An antibody Fv against an archaeal DUF167 protein

The most distinctive residue of this site is the methionine at the very start of the target chain, a flexible, greasy side chain with a charged arginine as its neighbor. The target is a DUF167 domain-containing protein from a Euryarchaeota archaeon, and the sequence may be just one domain of it. Every structure here is computed, and every change in binding is a prediction rather than a measurement.

Target: MRIEVVVRPGLRHIEEKEGRILVYTTEPKERNKANIDVTKQIAKYFSVSSGEVRIISGQSSRRKVFEIGDR

Starting Fv: VH: EVQLVESGGGLVQPGGSLRLSCAASGFTLSDYEMHWVRQAPGKGLEWVASIYSGTGVTSYADSVKGRFTISADTSKNTAYLQMNSLRAEDTAVYYCAREKLITSGLILPLGFEYWGQGTLVTVSS VL: DIQMTQSPSSLSASVGDRVTITCRASQSVGNLLAWYQQKPGSAPSLLIYSASSLQSGVPSRFSGSRSGTDFTLTISSLQPEDFATYYCQQLHSPRSMTFGQGTKVEIK

Predicted complex (target, then binder):
């Protein structure tokens, strides 16, 4: 399963807006901290383990694509 | 024109194996998530498995996990469902389906836009 | 797994009637919900994606809506060709993209 999200600064949560999934994080972009936190939030939102969630594009962009499933 | 053609269905005994094929035309298989969906006679639809052959990522319904394997051969533009340890409750028409993709920057699971005609699998003594 | 409960299981209606079919998710699926039509002897066809977006080529008498975890498919004026079974599907769960049990629509 592939999903596109938009990452925003703010209090940690996920919301759906205008057909998009918005993921809010307070973590800085440095050393992949924001990407690690967003991955954990997505895992919780879809009720999967973090090991099943991988960023596949947009590592340094606010628009990111994640892939969920077994490899 | 997008087309999906399933084949490989038939009569098999419990505990047996079958391999279903889904030949795709009109699109590149590795660009889309592909799914198998089954329908027992007179019953509703049941999702079975998915693959994104661009990365090889798969998912399975609990009812088939460990017995069924979804795969793809991108050089033949064909997806497969290997079915092992078949049971009477696996009797169904098996459809392959292509997930809808909106290429204008919205990547989400939207629904199954194209379906094959289905292939009948009968598991009976 | 997310359970999708459709109601009614079947209905009979006259040509020209407004028909509503509901689907309830056991937990939030956001807008990741599709509606399908299946005619006897045929594969399903996509009607609605993202809860309310009309698939290309589908007549405008079909519409979808969401209120929380409750989803509705509406046929504003039933036609003879709408005799079919209708399914909802949630696509939120990556390991079980469950369908509702279906609603059979019969024309009187």
């Amino acid at each position: 399963m592939r999903i596109e999200v938009v990452v925003r600064p703010g209090l940690r949560h996920i919301e759906e807006k205008e057909g998009r999934i918005l993921v809010y994080t307070t973590e800085p972009k440095e050393r992949n901290k924001a990407n690690i936190d967003v991955t954990k939030q997505i895992a919780k939102y879809f009720s999967v383990s973090s090991g099943e969630v991988r960023i596949i594009s947009g590592q340094s962009s606010r628009r990111k694509v994640f892939e969920i499933g077994d490899r | 024109e997008v087309q999906l053609v399933e084949s490989g269905g038939g009569l098999v005994q419990p505990g047996g194996s079958l391999r279903l094929s889904c030949a795709a035309s009109g699109f590149t298989l590795s660009d889309y998530e592909m799914h198998w969906v089954r329908q027992a006679p007179g019953k509703g639809l049941e999702w079975v498995a998915s693959i994104y052959s661009g990365t090889g990522v798969t998912s399975y319904a609990d009812s088939v996990k460990g017995r069924f394997t979804i795969s793809a051969d991108t050089s033949k533009n064909t997806a497969y469902l290997q079915m092992n340890s078949l049971r009477a409750e696996d009797t169904a028409v098996y459809y392959c389906a292509r997930e809808k993709l909106i290429t204008s920057g919205l990547i989400l699971p939207l629904g199954f836009e194209y379906w094959g005609q289905g292939t009948l699998v009968t598991v009976s003594s | 797994d997310i359970q999708m409960t459709q109601s009614p299981s079947s209905l009979s209606a006259s040509v020209g009637d407004r028909v509503t079919i509901t689907c309830r998710a056991s937990q939030s699926v956001g807008n990741l919900l599709a509606w399908y039509q299946q005619k006897p002897g045929s594969a399903p066809s996509l009607l609605i994606y993202s809860a309310s977006s009309l698939q290309s080529g589908v007549p405008s008498r079909f519409s979808g809506s969401r209120s929380g975890t409750d989803f509705t498919l509406t046929i504003s004026s039933l036609q003879p060709e709408d005799f079919a079974t209708y399914y909802c599907q949630q696509l939120h769960s990556p390991r079980s993209m469950t369908f509702g049990q279906g609603t059979k629509v019969e024309i009187k």

Binder residues carry H: or L: for the heavy or light chain, numbered sequentially along each, and target residues have no prefix. Each mutant is compared with the parent, the best design so far.

At the start, CDR-H3 lies along the target's first strand, where H:Ile107 pairs backbones with Glu4 and H:Pro109 rests on Met1. CDR-H2 meets Arg2 and the tail from Glu67 onward, while CDR-L3 reaches the helix bearing Tyr45 and Phe46.

Were the binder to take on H: valine 57 to alanine, predicted binding would stay about the same. The CDR-H2 valine lies against Glu67, Gly69 and Arg71, whereas alanine reaches only Glu67. The other contacts seem to be worth little, and the parent stays.

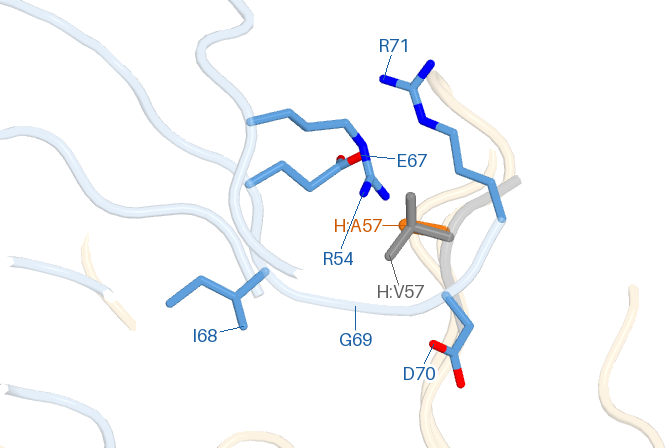
H: valine 57 to alanine near Glu67, Gly69 and Arg71, with the old side chain gray, the new one orange and target residues blue. These views use one predicted model apiece and draw its polar contacts as dashes; only those that persist from model to model count as bonds in the text.

The binder bearing L: histidine 92 to isoleucine falls far below the parent in predicted binding. This CDR-L3 histidine sits against Tyr45 and Phe46 and hydrogen bonds to the Tyr45 backbone. An isoleucine side chain cannot make that bond, but the mutant yields no reliable model of the complex, so its contacts are unknown.

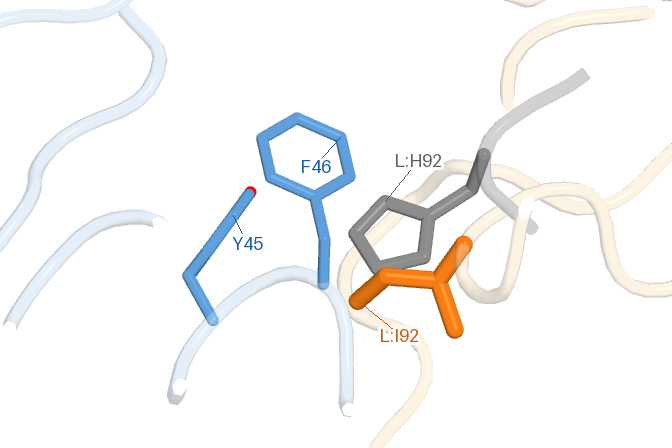
L: histidine 92 to isoleucine beside Tyr45 and Phe46.

Next is H: threonine 58 to tyrosine, and predicted affinity improves. The main chain at this CDR-H2 position hydrogen bonds to that of Asp70 with either residue. Tyrosine adds packing against Asp70 and Arg71, and a broad ring plausibly suits the flat charged groups of this tail. The mutant becomes the parent.

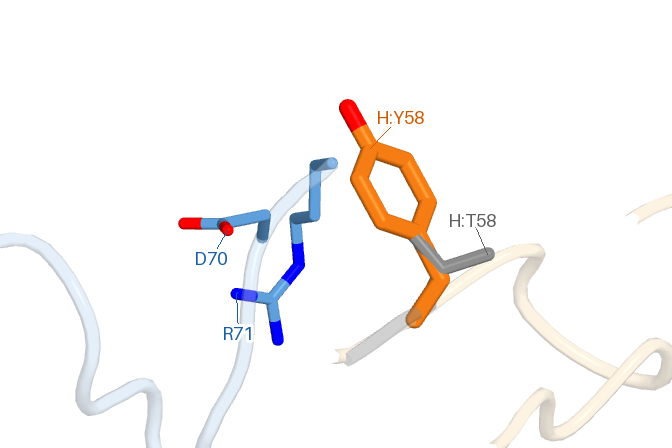
H: threonine 58 to tyrosine beside Asp70 and Arg71.

Changing H: tyrosine 58 to arginine would bring a predicted loss of binding. The main-chain bond survives, but the packing on Asp70 and Arg71 goes, and no salt bridge to Asp70 replaces it. Threonine and arginine both lack that packing, which suggests it is the ring's advantage. Tyrosine is kept.

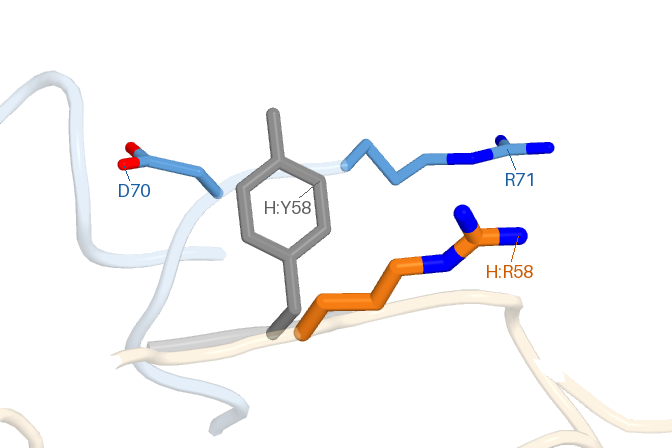
H: tyrosine 58 to arginine beside Asp70 and Arg71.

The mutant with H: aspartate 31 to asparagine is predicted to perform like the parent. Either residue at this CDR-H1 position only grazes Arg2. A negative charge near an arginine might look useful, but so marginal a contact apparently gains little from it. Aspartate stays.

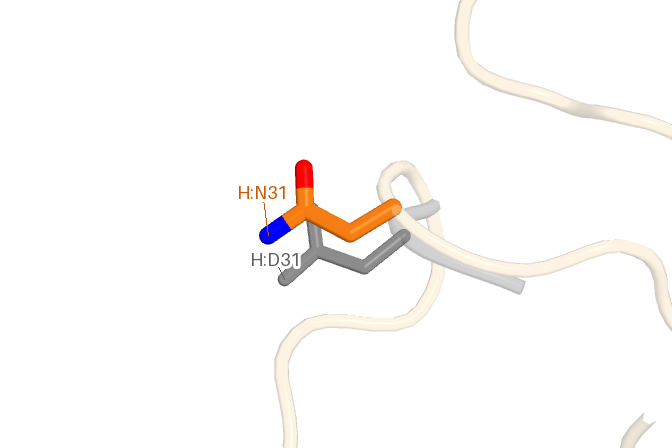
H: aspartate 31 to asparagine, with no target residue near enough to draw.

With H: valine 57 to isoleucine, computed affinity is maintained. Isoleucine keeps Glu67 and Gly69 and trades Arg71 for Ile68. Elsewhere, H:Tyr58 gains a hydrogen bond to the Arg71 backbone and L:Arg95 a salt bridge with Asp70, without evident benefit. Position 57 seems tolerant of small and branched aliphatic residues alike, and valine remains.

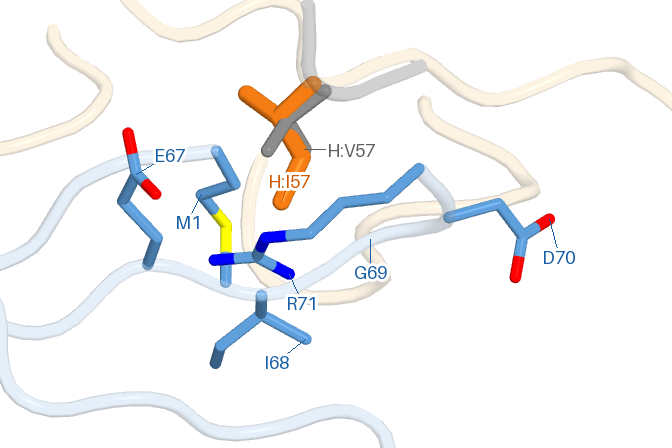
H: valine 57 to isoleucine near Glu67, Ile68, Gly69 and Arg71.

Were the present parent, with its H:Tyr58, to take on L: histidine 92 to isoleucine, the result would be a large predicted loss. This time the contacts can be read: isoleucine still lies against Tyr45 and Phe46, but the hydrogen bond to the Tyr45 backbone is gone. H:Glu33 also loses its packing on Met1 and its bond to the Arg2 backbone, while H:Tyr58 gains a bond to the Arg71 backbone. The likely lesson is that hydrophobic contact cannot stand in for the histidine's polar anchor.

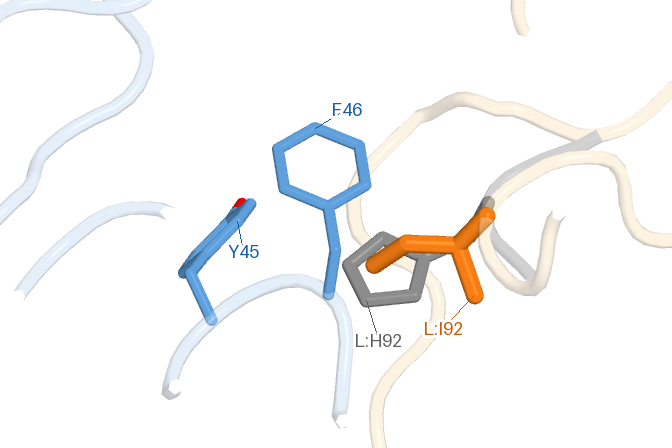
L: histidine 92 to isoleucine in the H:Tyr58 background, beside Tyr45 and Phe46.

The binder bearing H: tyrosine 52 to arginine outperforms the parent in predicted binding. The CDR-H2 tyrosine simply leans on Arg2. Arginine keeps that packing and adds a salt bridge with Glu67, which seems to outweigh bringing two positive charges together. H:Glu33 again loses its Met1 packing and its bond to the Arg2 backbone, so those contacts appear dispensable. This mutant is the new parent.

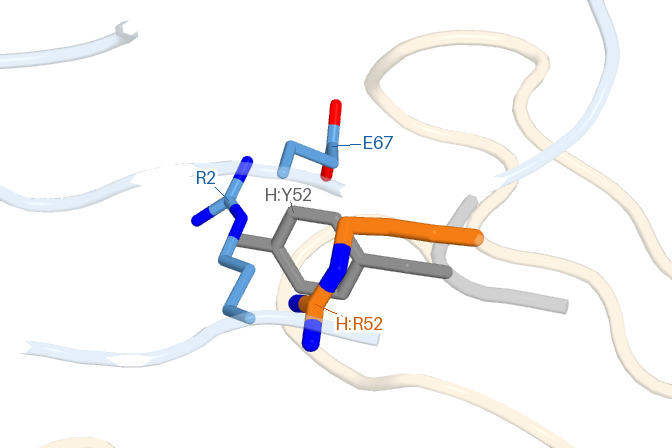
H: tyrosine 52 to arginine beside Arg2 and Glu67.

For H: leucine 106 to glutamine, predicted affinity worsens sharply. Both side chains at this CDR-H3 position rest on Arg20, but in the mutant the neighboring H:Ile107 loses a hydrogen bond from its backbone to the Glu4 side chain. A flexible polar residue may hold the loop less well against the strand. Leucine is kept.

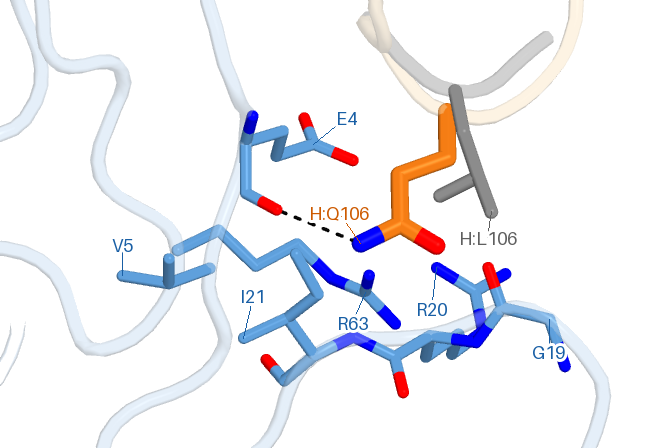
H: leucine 106 to glutamine near Glu4 and Arg20.

Swapping H: leucine 106 to isoleucine would leave predicted binding essentially unchanged. Isoleucine keeps the Arg20 contact and also touches Glu4, and H:Ile107 retains its bonds. One hydrophobe seems to serve as well as another against the aliphatic stem of Arg20, so the parent stands.

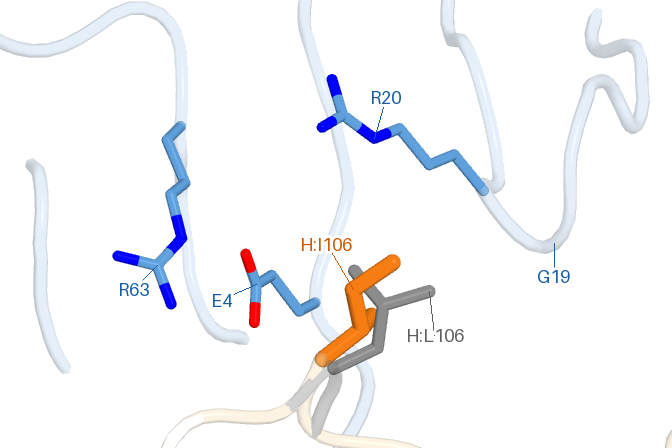
H: leucine 106 to isoleucine near Glu4 and Arg20.

The mutant carrying H: leucine 106 to tyrosine also performs like the parent in the predictions. The ring spreads beyond Arg20 to Glu4, Val6 and Arg63. There is evidently room for it, but the wider contact brings no clear gain, and it is not adopted.

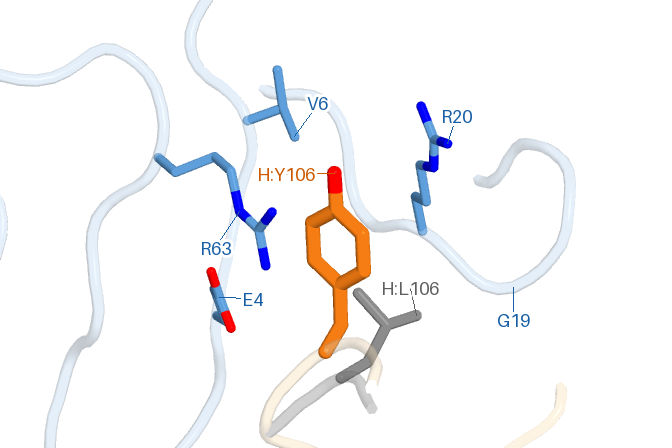
H: leucine 106 to tyrosine among Glu4, Val6, Arg20 and Arg63.

Next comes H: arginine 52 to tryptophan, and expected affinity worsens. Tryptophan packs on Arg2 and removes the like-charge pairing, but it gives up the salt bridge with Glu67. Both aromatic residues tried here trail arginine, which points to that bridge as the reason. Arginine stays.

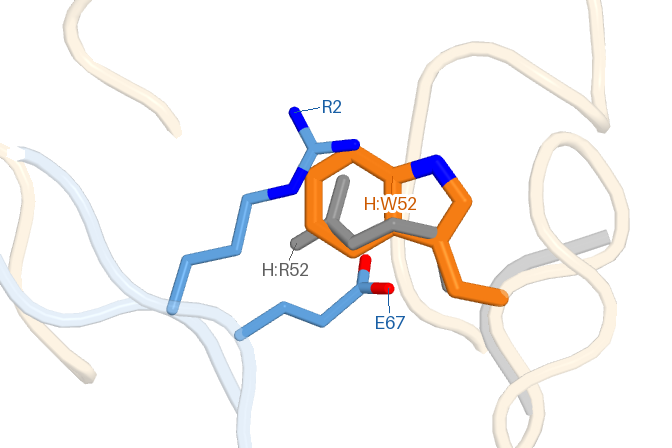
H: arginine 52 to tryptophan beside Arg2 and Glu67.

Were the binder to take on H: leucine 106 to valine, no real change in binding would be expected. Like isoleucine, valine adds Glu4 to the Arg20 contact. Size seems to matter little here, provided the side chain is largely nonpolar. Leucine remains in the parent.

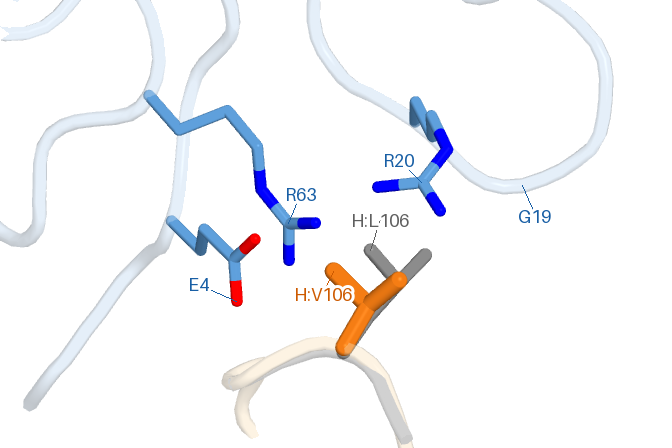
H: leucine 106 to valine near Glu4 and Arg20.

The binder bearing H: proline 109 to isoleucine badly underperforms the parent in predicted binding. Either residue lies on Met1, and the mutant even gains contacts: H:Ile107 with Ile3, H:Leu108 with Gly19 and L:Asn31 with Glu16. However, H:Ile107 loses its backbone bond to the Glu4 side chain, as it does with glutamine at 106. Proline restricts the main chain, so it probably holds CDR-H3 in a shape that fits the strand. It is retained.

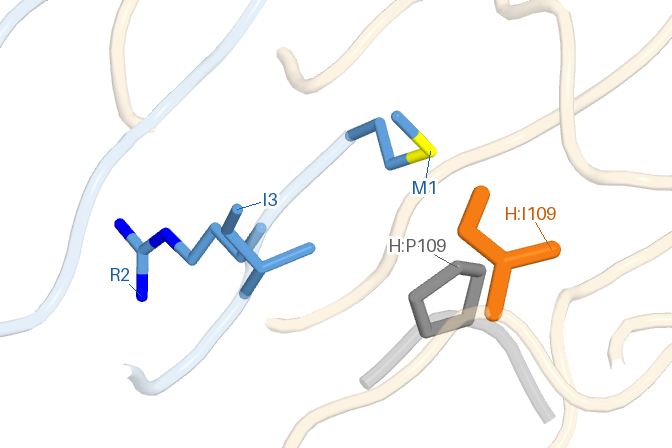
H: proline 109 to isoleucine beside Met1, Arg2 and Ile3.

With L: leucine 32 to alanine, predicted affinity worsens. The CDR-L1 leucine only brushes Phe46, alanine makes no lasting contact with the target, and H:Ile107 picks up Ile3. These small shifts do not readily explain the loss, though the leucine may support neighboring loops. The parent is unchanged.

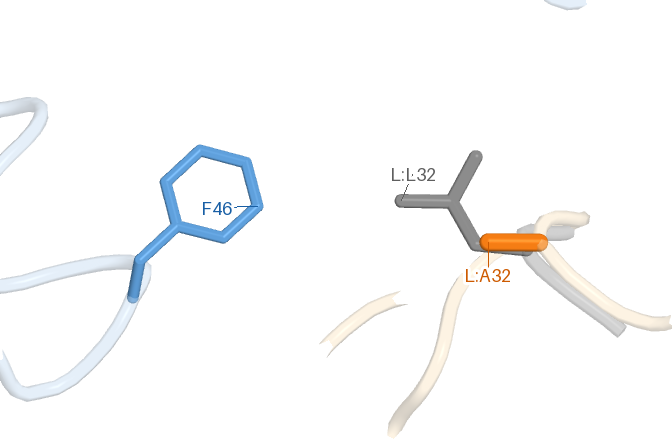
L: leucine 32 to alanine near Phe46.

The best design overall carries two mutations, H: threonine 58 to tyrosine and H: tyrosine 52 to arginine. It is predicted to bind better than the starting Fv, and its interface is modelled with confidence.

Final Fv: VH: EVQLVESGGGLVQPGGSLRLSCAASGFTLSDYEMHWVRQAPGKGLEWVASIRSGTGVYSYADSVKGRFTISADTSKNTAYLQMNSLRAEDTAVYYCAREKLITSGLILPLGFEYWGQGTLVTVSS VL: DIQMTQSPSSLSASVGDRVTITCRASQSVGNLLAWYQQKPGSAPSLLIYSASSLQSGVPSRFSGSRSGTDFTLTISSLQPEDFATYYCQQLHSPRSMTFGQGTKVEIK

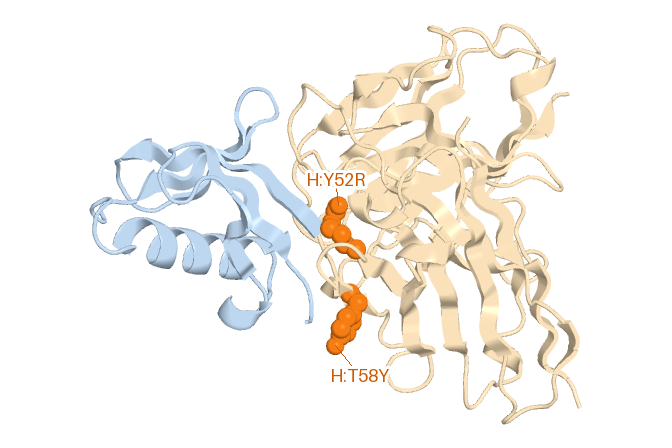
The final complex, with the target pale blue, the binder pale orange and the side chains that differ from the start as orange spheres.

The predictions favor a CDR-H3 held against the target's first strand, with proline at H:109 on Met1, the H:Ile107 backbone bonded to Glu4, and an aliphatic or aromatic residue at H:106 on Arg20. In CDR-H2 they favor arginine at H:52 to pair with Glu67 and tyrosine at H:58 to cover Asp70 and Arg71. In the light chain they favor histidine at L:92, bonded to the Tyr45 backbone, and leucine at L:32. L:Pro94 on Met1, Val48 and Ile68, and the salt bridges from L:Arg66 to Glu16 and L:Arg95 to Glu52, also belong to the modelled interface but are untested.

H:31 and H:57 accept the modest changes tried. The predictions argue against glutamine at H:106, isoleucine at H:109 or L:92, aromatics at H:52, arginine at H:58 and alanine at L:32. Above all, they warn against trading a well-placed hydrogen bond or salt bridge for packing alone.